# Designing a minibinder for an L7/L12-serine acetyltransferase

The target is ribosomal-protein-L7/L12-serine acetyltransferase from Oceanospirillales.

Target sequence: MIELRDFIHDDAQTLQRLANNPKVSRYLVDIFPYPYTDTDAEWWITTGSKQGITKVILHNGEFVGSVAAVRRTHEQRHMASVGYWLGEPFWGQGIAATALQQLTEEVFATTDIQKLSAGVFSPNTASMRVLEKAGYHREAILKKAILKPEGLLDEHIFVRFRDM

Starting binder sequence: MTPIEEARKIMRKYSKEGSLSPEEKKKLLELLKYLVDNGYLSENIVFQLYGFGFIPEEVLEEIEEYIFRR

In silico complex, binder last:
Amino acid sequence: MIELRDFIHDDAQTLQRLANNPKVSRYLVDIFPYPYTDTDAEWWITTGSKQGITKVILHNGEFVGSVAAVRRTHEQRHMASVGYWLGEPFWGQGIAATALQQLTEEVFATTDIQKLSAGVFSPNTASMRVLEKAGYHREAILKKAILKPEGLLDEHIFVRFRDM
Amino acid sequence: MTPIEEARKIMRKYSKEGSLSPEEKKKLLELLKYLVDNGYLSENIVFQLYGFGFIPEEVLEEIEEYIFRR
């Protein structure tokens, strides 16, 4: 059973434990401020998660990750950026695709957003499958978009339009 | 200190203190623009950092606008 809800105070310990895992943030390795602390989690719950459409993913009532959509501004205000993360123990169970589909439905039901977009780096084929299962389609590949210690990576841009 | 180390320091302060001064937001934005322009970061990475609570929403919006316009 996959459900979305707002962050609540009691989420802090689980958020800290799941987010403080380098595998969860592996594509951010050089810039992510480790460790992810209790203070970081408390700030996110009380303040940061109140921005955009930011939700906890529940799997059978347990906090397993998060999905978010943040509206763009000015000439791109018809668009929102979307993303998700799952705690490592919960990968490979179809959870993220269902959660992202529910987030997408909520965005289209509660906003005038016309286009959702998400970027995925070329080695992360699992995340590409998640986006495809949630009804997103690859719109572009930004070749050699980012330099990592393991080399240059492409970025795949996945999109979903309203009424698709 | 490298631009990445400087950015991490400001992001760490933000997540611990819950706010940044206008000067600190401006400095973070300048660092993020530099890192994006030189291929060390992308808009996607900045969005993910925002999702963990390290980027003020205002800064996310400004970097997205910067990338769109260049």

Every structure and binding effect described here, however plausible, is a computed prediction rather than a measurement.

## 1. A7L+F54I

Problem: Binder A7 only grazes target I31, while binder F54, in a loop, rests against target F32, P33, Y36 and D40. What happens with A7L+F54I?

Solution: This candidate is a far poorer predicted binder, so the starting design remains the running best. No reliable bound arrangement emerges. Isoleucine may fit the aromatic patch badly, or leucine may crowd its neighbours, but the two effects cannot be separated.

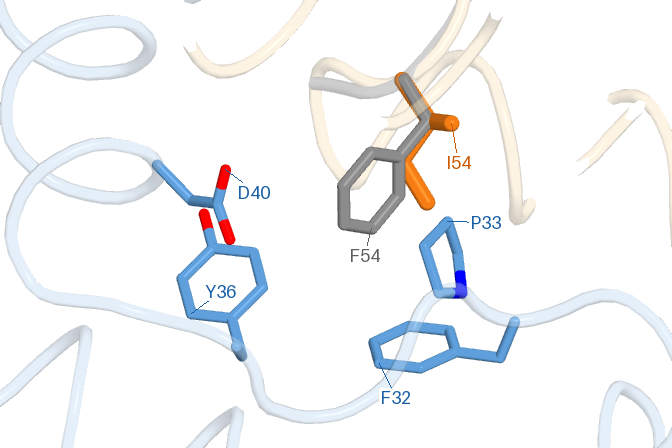
F54I overlaid on the earlier design's pose, with the old side chain gray, the new one orange, and target F32, P33, Y36 and D40 blue. In every panel, a dashed line is a polar contact in that particular model; the description keeps to bonds found in a majority of the models.

## 2. L60F

Problem: L60, in the binder's fourth helix, touches target V70. How does the larger side chain of L60F fare?

Solution: The mutation gives a much poorer predicted binder and is dropped. The binder's placement becomes uncertain, perhaps because a rigid ring cannot fit where leucine does.

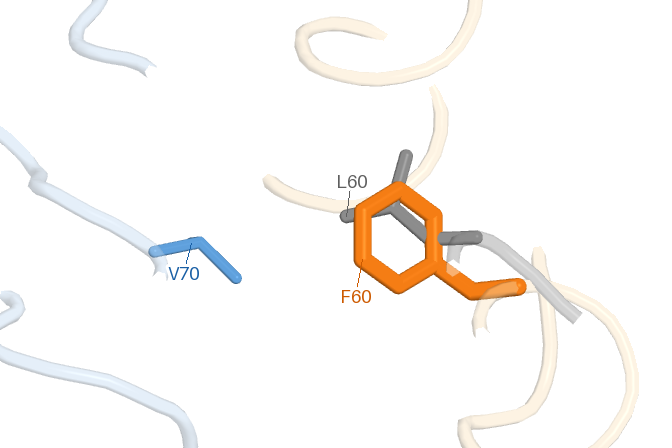
L60F beside target V70.

## 3. F52Y

Problem: F52, in the binder's third helix, sits among target A19, L28, F32, Y36 and W85, and its backbone hydrogen-bonds to Y36. What does the added hydroxyl of F52Y do?

Solution: It makes a far poorer predicted binder, and F52 stays. There is no dependable complex to inspect, but this largely nonpolar pocket may offer the hydroxyl neither room nor a partner.

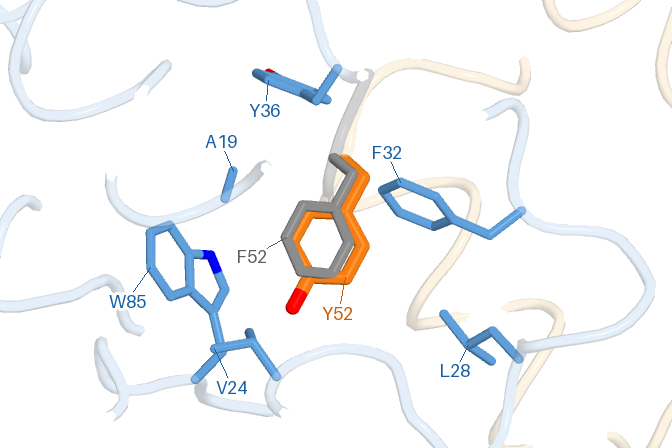
F52Y overlaid on the earlier pose, among target A19, V24, L28, F32, Y36 and W85.

## 4. N44D+F47I

Problem: In the same helix, binder N44 hydrogen-bonds to the backbone of target G119, and binder F47 lies on target strand residues V70, S81, V82 and G83. What follows from N44D+F47I?

Solution: The running best holds, as this is a much poorer predicted binder with no convincing placement. Aspartate's side chain cannot donate a hydrogen bond as asparagine's can, and isoleucine lacks a flat face to lay on the strands. Either could be responsible.

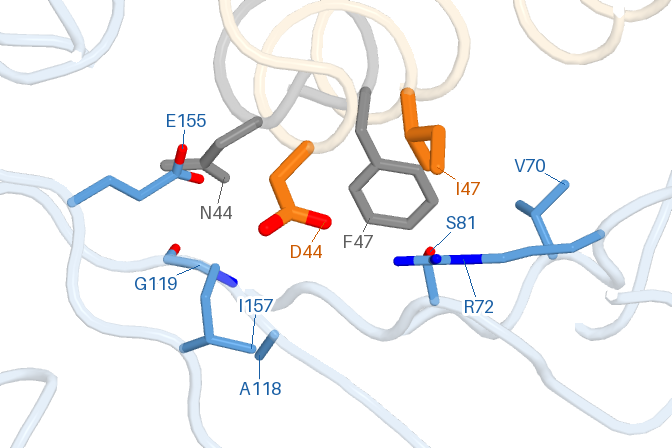
N44D+F47I with target V70, R72, S81, G119 and E155.

## 5. E61R

Problem: Binder E61, in helix 4, leans on target T73. Does reversing its charge with E61R matter?

Solution: The candidate is a poorer predicted binder and is set aside. Arginine still touches T73 and adds a hydrogen bond to the backbone of target R71, so the contacts do not explain the decline.

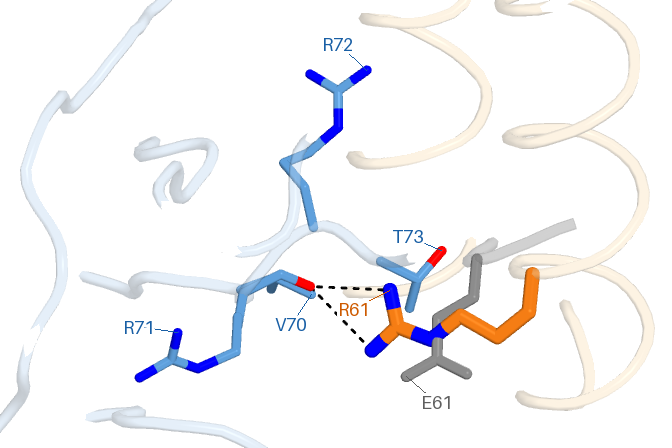
E61R near target V70, R71, R72 and T73.

## 6. S15T+E43Q

Problem: Binder S15, in helix 1, hydrogen-bonds to target D40, and binder E43, in helix 3, forms a salt bridge with target R72. How does S15T+E43Q compare?

Solution: It is a better predicted binder and becomes the running best. T15 keeps the hydrogen bond and also presses against target D40 and W43, while Q43 trades the salt bridge for a hydrogen bond to target S81. Binder F47 and Y50 now reach target A68 and W44, respectively. Threonine's extra methyl may improve packing, though neither mutation can be credited alone.

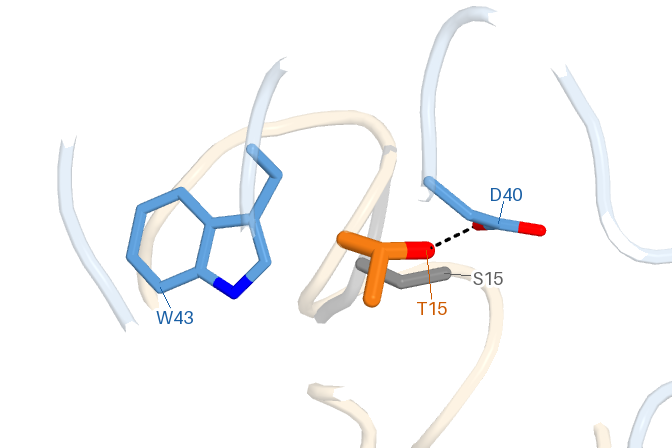
S15T with target D40 and W43.

## 7. N44H+F68Q

Problem: Binder N44 bonds to the backbone of target G119, and binder F68, in helix 4, touches target Q76. What should we expect of N44H+F68Q?

Solution: The pair yields a poorer predicted binder than the running best and is not kept. H44 retains the bond and adds contact with target F121, while Q68 still touches Q76. Losing the ring at binder position 68 may be the cost, but these contacts cannot settle it.

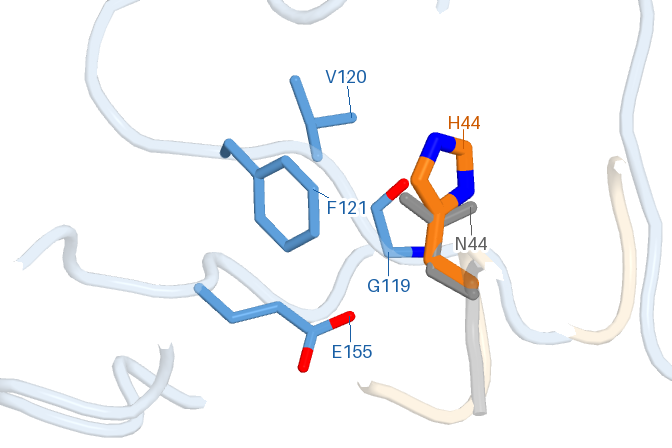
N44H with target G119, V120, F121 and E155.

## 8. K16H

Problem: Binder K16, in helix 1, just brushes target T39. What difference does K16H make?

Solution: The candidate is about as good a predicted binder as the running best, which stays. H16 hydrogen-bonds to target T37 and D40 and lies against T37 and T39. Elsewhere, binder G53 loses a backbone hydrogen bond to target W43, and binder E65 no longer sits near the like-charged target E75. Gains and losses may cancel.

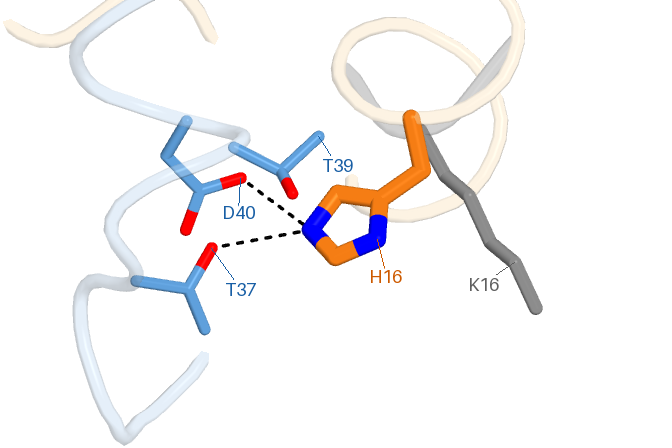
K16H with target T37, T39 and D40.

## 9. F47Y

Problem: Binder F47 now covers target A68, V70, S81, V82 and G83. How does this surface respond to F47Y?

Solution: A far poorer predicted binder results, so F47 remains. Tyrosine keeps only V70 and S81, and the backbone bond from binder G53 to target W43 disappears. The hydroxyl probably stops the ring from settling closely onto the strands.

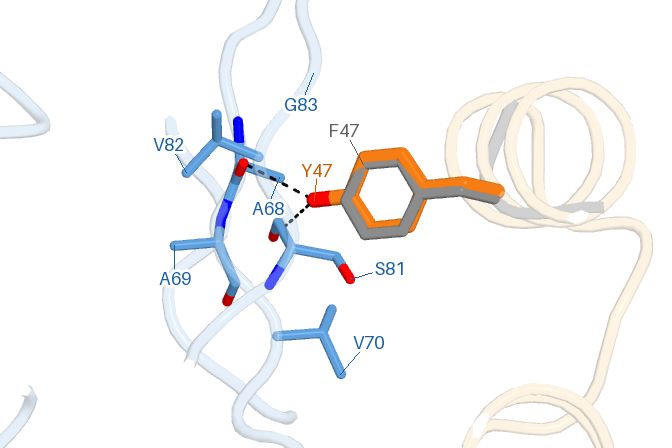
F47Y with target A68, V70, S81, V82 and G83.

## 10. F68Q

Problem: Binder F68 rests on target Q76. What does F68Q do by itself?

Solution: It produces a poorer predicted binder and is discarded. Glutamine stays against Q76 and even hydrogen-bonds to it, which suggests that the ring's broad surface is worth more here than a polar bond. This mutation alone could account for candidate 7.

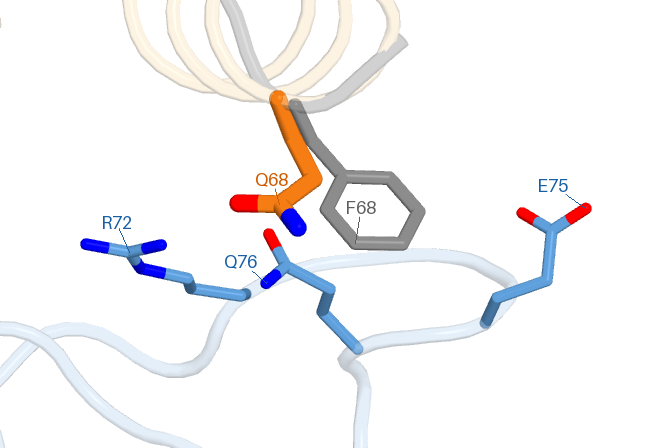
F68Q near target R72, E75 and Q76.

## 11. N44H+E57F

Problem: Binder N44 bonds to the backbone of target G119, while binder E57, in helix 4, touches target Q51 and V70. Where does N44H+E57F stand?

Solution: This better predicted binder takes over as the running best. H44 again keeps the bond and reaches target F121, F57 lies on Q51 and V70, and binder S42 gains a hydrogen bond to target E155. Phenylalanine plausibly suits the nonpolar V70 better than glutamate does, although neither mutation is tested alone.

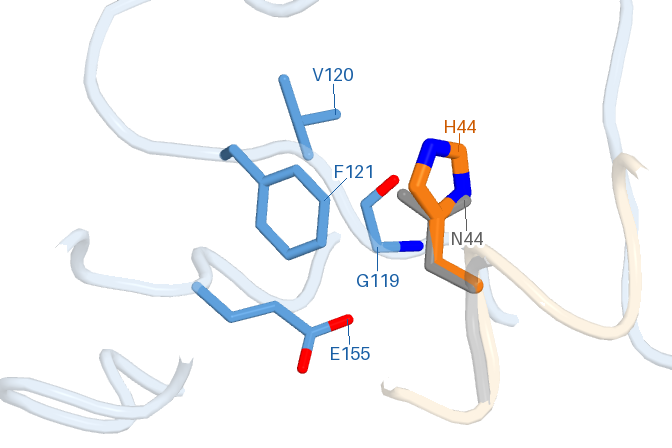
N44H beside target G119, V120, F121 and E155.

## 12. L49V+F54L

Problem: Binder L49, in helix 3, contacts target I31 and F32, and binder F54 covers target F32, P33, Y36 and D40. What comes of the smaller side chains in L49V+F54L?

Solution: The candidate is a much poorer predicted binder, and neither mutation is kept. V49 only skims target L28 and I31, and L54 loses D40. Contacts shift elsewhere too: binder Y14 and Y50 gain hydrogen bonds, while binder Q48 loses one to the backbone of target Y84. Together, the smaller residues probably underfill the hydrophobic interface.

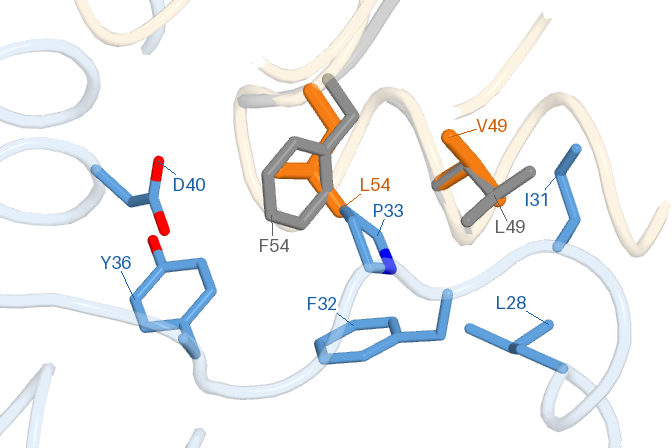
L49V+F54L with target L28, I31, F32, P33, Y36 and D40.

## 13. I45E

Problem: Binder I45, in helix 3, sits against target L28 and F121. What happens when I45E puts a charge there?

Solution: We get a poorer predicted binder, so I45 stays. Glutamate keeps both contacts and forms a salt bridge with target K148, but binder S42 loses its bond to target E155. The bridge may not repay the cost of placing a charge against nonpolar residues.

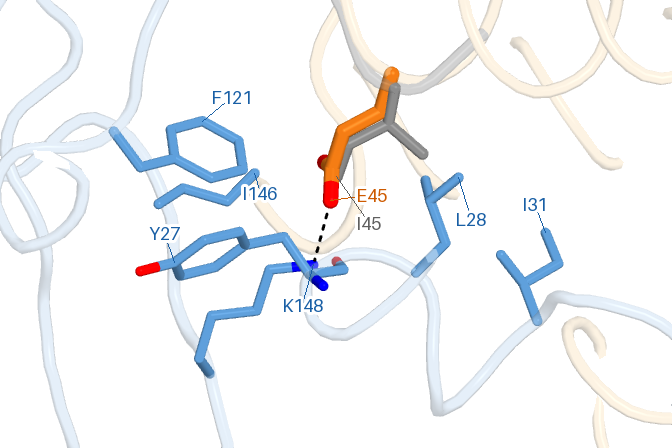
I45E among target L28, F121, I146 and K148.

## 14. F52M

Problem: Binder F52 now nestles among target A19, V24, F32, Y36 and W85, still with its backbone bond to Y36. How does a flexible hydrophobic chain, F52M, perform?

Solution: Methionine makes a far poorer predicted binder and is rejected. It keeps A19, F32 and W85 but loses V24 and Y36. Binder Q48 and G53 also lose hydrogen bonds, though binder Q43 gains one to target R72. Taken with F52Y, this suggests that the pocket favors phenylalanine's particular shape and nonpolar character.

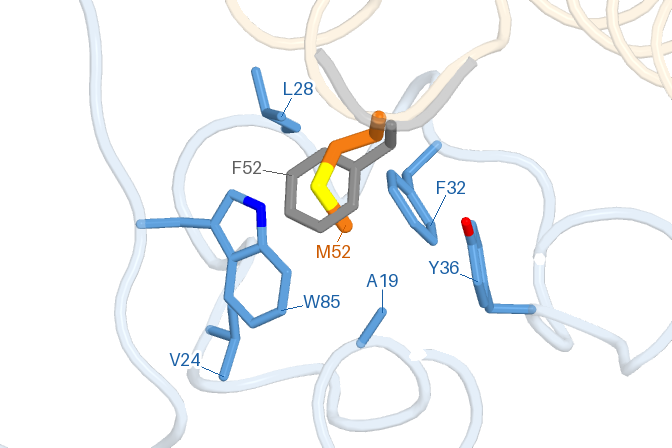
F52M among target A19, V24, L28, F32, Y36 and W85.

## 15. K16D+H44L

Problem: Binder K16 scarcely reaches target T39, while binder H44 touches target G119 and F121 and bonds to the G119 backbone. What is the effect of K16D+H44L?

Solution: As a predicted binder it is roughly level with the running best, which is retained. D16 lies near the like-charged target D40. L44 gives up the hydrogen bond but contacts target G119, V120, F121 and E155, while some packing is lost elsewhere. Leucine's wider contact may offset these costs.

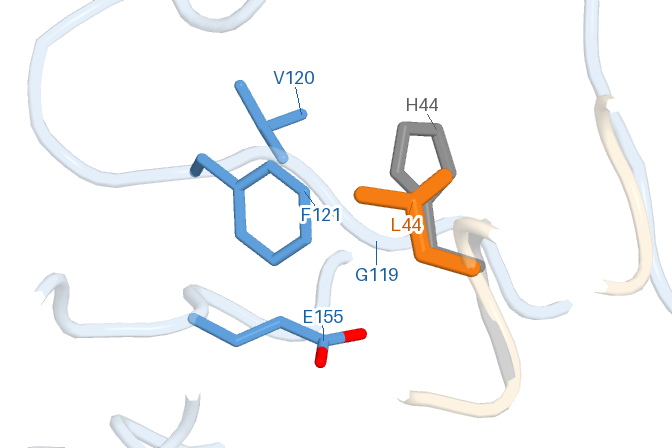
H44L with target G119, V120, F121 and E155.

## 16. E65Y

Problem: Binder E65, in helix 4, touches and hydrogen-bonds to H74 in a target loop. What does E65Y bring?

Solution: The candidate is a better predicted binder and the new running best. Tyrosine lies against target H74 and E75, and its hydrogen bond goes to E75. It probably helps by offering a broader surface and removing a negative charge near that glutamate.

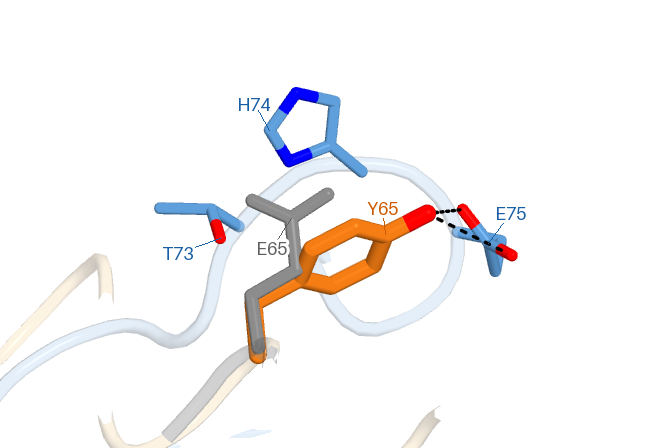
E65Y with target T73, H74 and E75.

## 17. T15Y+L49V

Problem: Binder T15 hydrogen-bonds to target D40 and touches D40 and W43, while binder L49 meets target I31 and F32. How does T15Y+L49V turn out?

Solution: It is a far poorer predicted binder, leaving the running best unchanged, and its bound position is unclear. Tyrosine may be too bulky, or valine too short. L49V also appears in candidate 12, but both times a second mutation could be to blame.

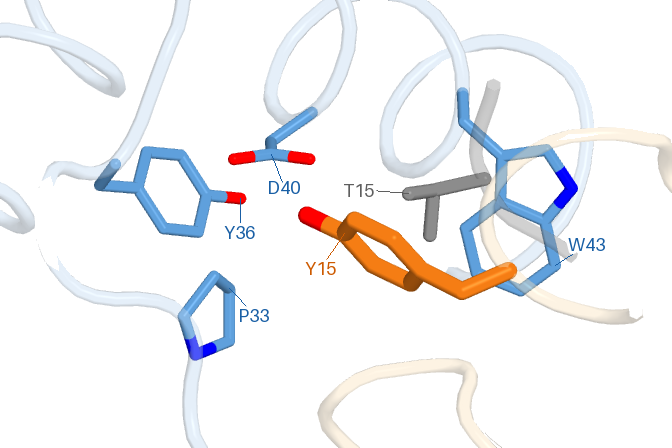
T15Y near target P33, Y36, D40 and W43.

## 18. E64K

Problem: Binder E64, in helix 4, lies against target R72, forms a salt bridge with it and hydrogen-bonds to target S81. What does E64K do?

Solution: The reversal leaves a much poorer predicted binder and is not adopted. No trustworthy complex is modelled, but lysine would be expected to replace attraction to R72 with repulsion.

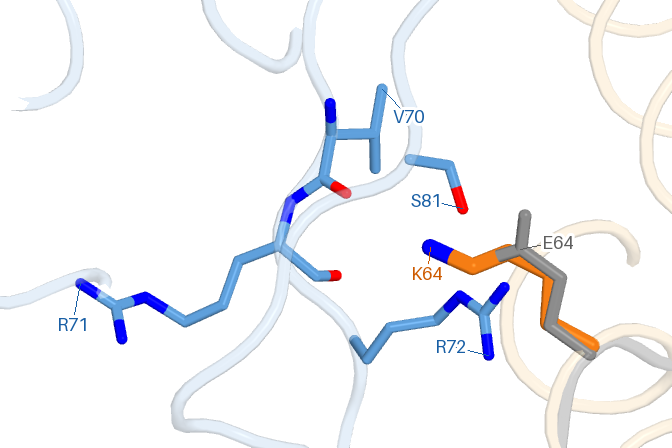
E64K overlaid on the earlier pose, with target V70, R71, R72 and S81.

## The final design

The overall best is candidate 16, which carries S15T+E43Q+N44H+E57F+E65Y. It is a far better predicted binder than the starting design, and its interface is modelled with confidence.

Final binder sequence: MTPIEEARKIMRKYTKEGSLSPEEKKKLLELLKYLVDNGYLSQHIVFQLYGFGFIPFEVLEEIEYYIFRR

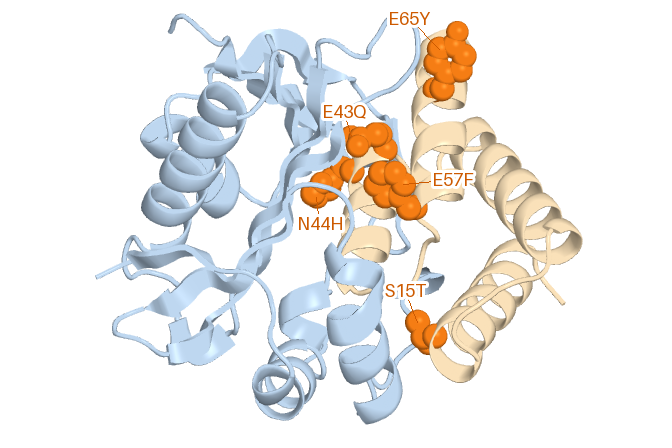
The whole final complex, with the target pale blue, the binder pale orange and the side chains that differ from the start as orange spheres.

## What this target wants from a binder

The predictions favor a closely fitted hydrophobic core, with binder F47 on the target's strands and binder F52 in the pocket lined by target F32, Y36 and W85. Binder I45 and L60 are best left alone, as are probably L49 and F54, though those two are changed only in paired mutations.

Along the binder's fourth helix, they favor a negative charge at 64, facing target R72, and aromatic rings at 65 and 68, against the target loop from H74 to Q76. Binder T15 with Q43, and H44 with F57, are favored as pairs that combine hydrogen bonding with packing. Binder position 16 appears tolerant, and 44 may also accept leucine.

The predictions argue against a hydroxyl on binder F47 or F52, methionine at 52, a ring at 60, a negative charge at 45 and a positive one at 61 or 64. An added hydrogen bond or salt bridge is not enough to make a better predicted binder: the side chain's shape and polarity also need to suit the surface it meets.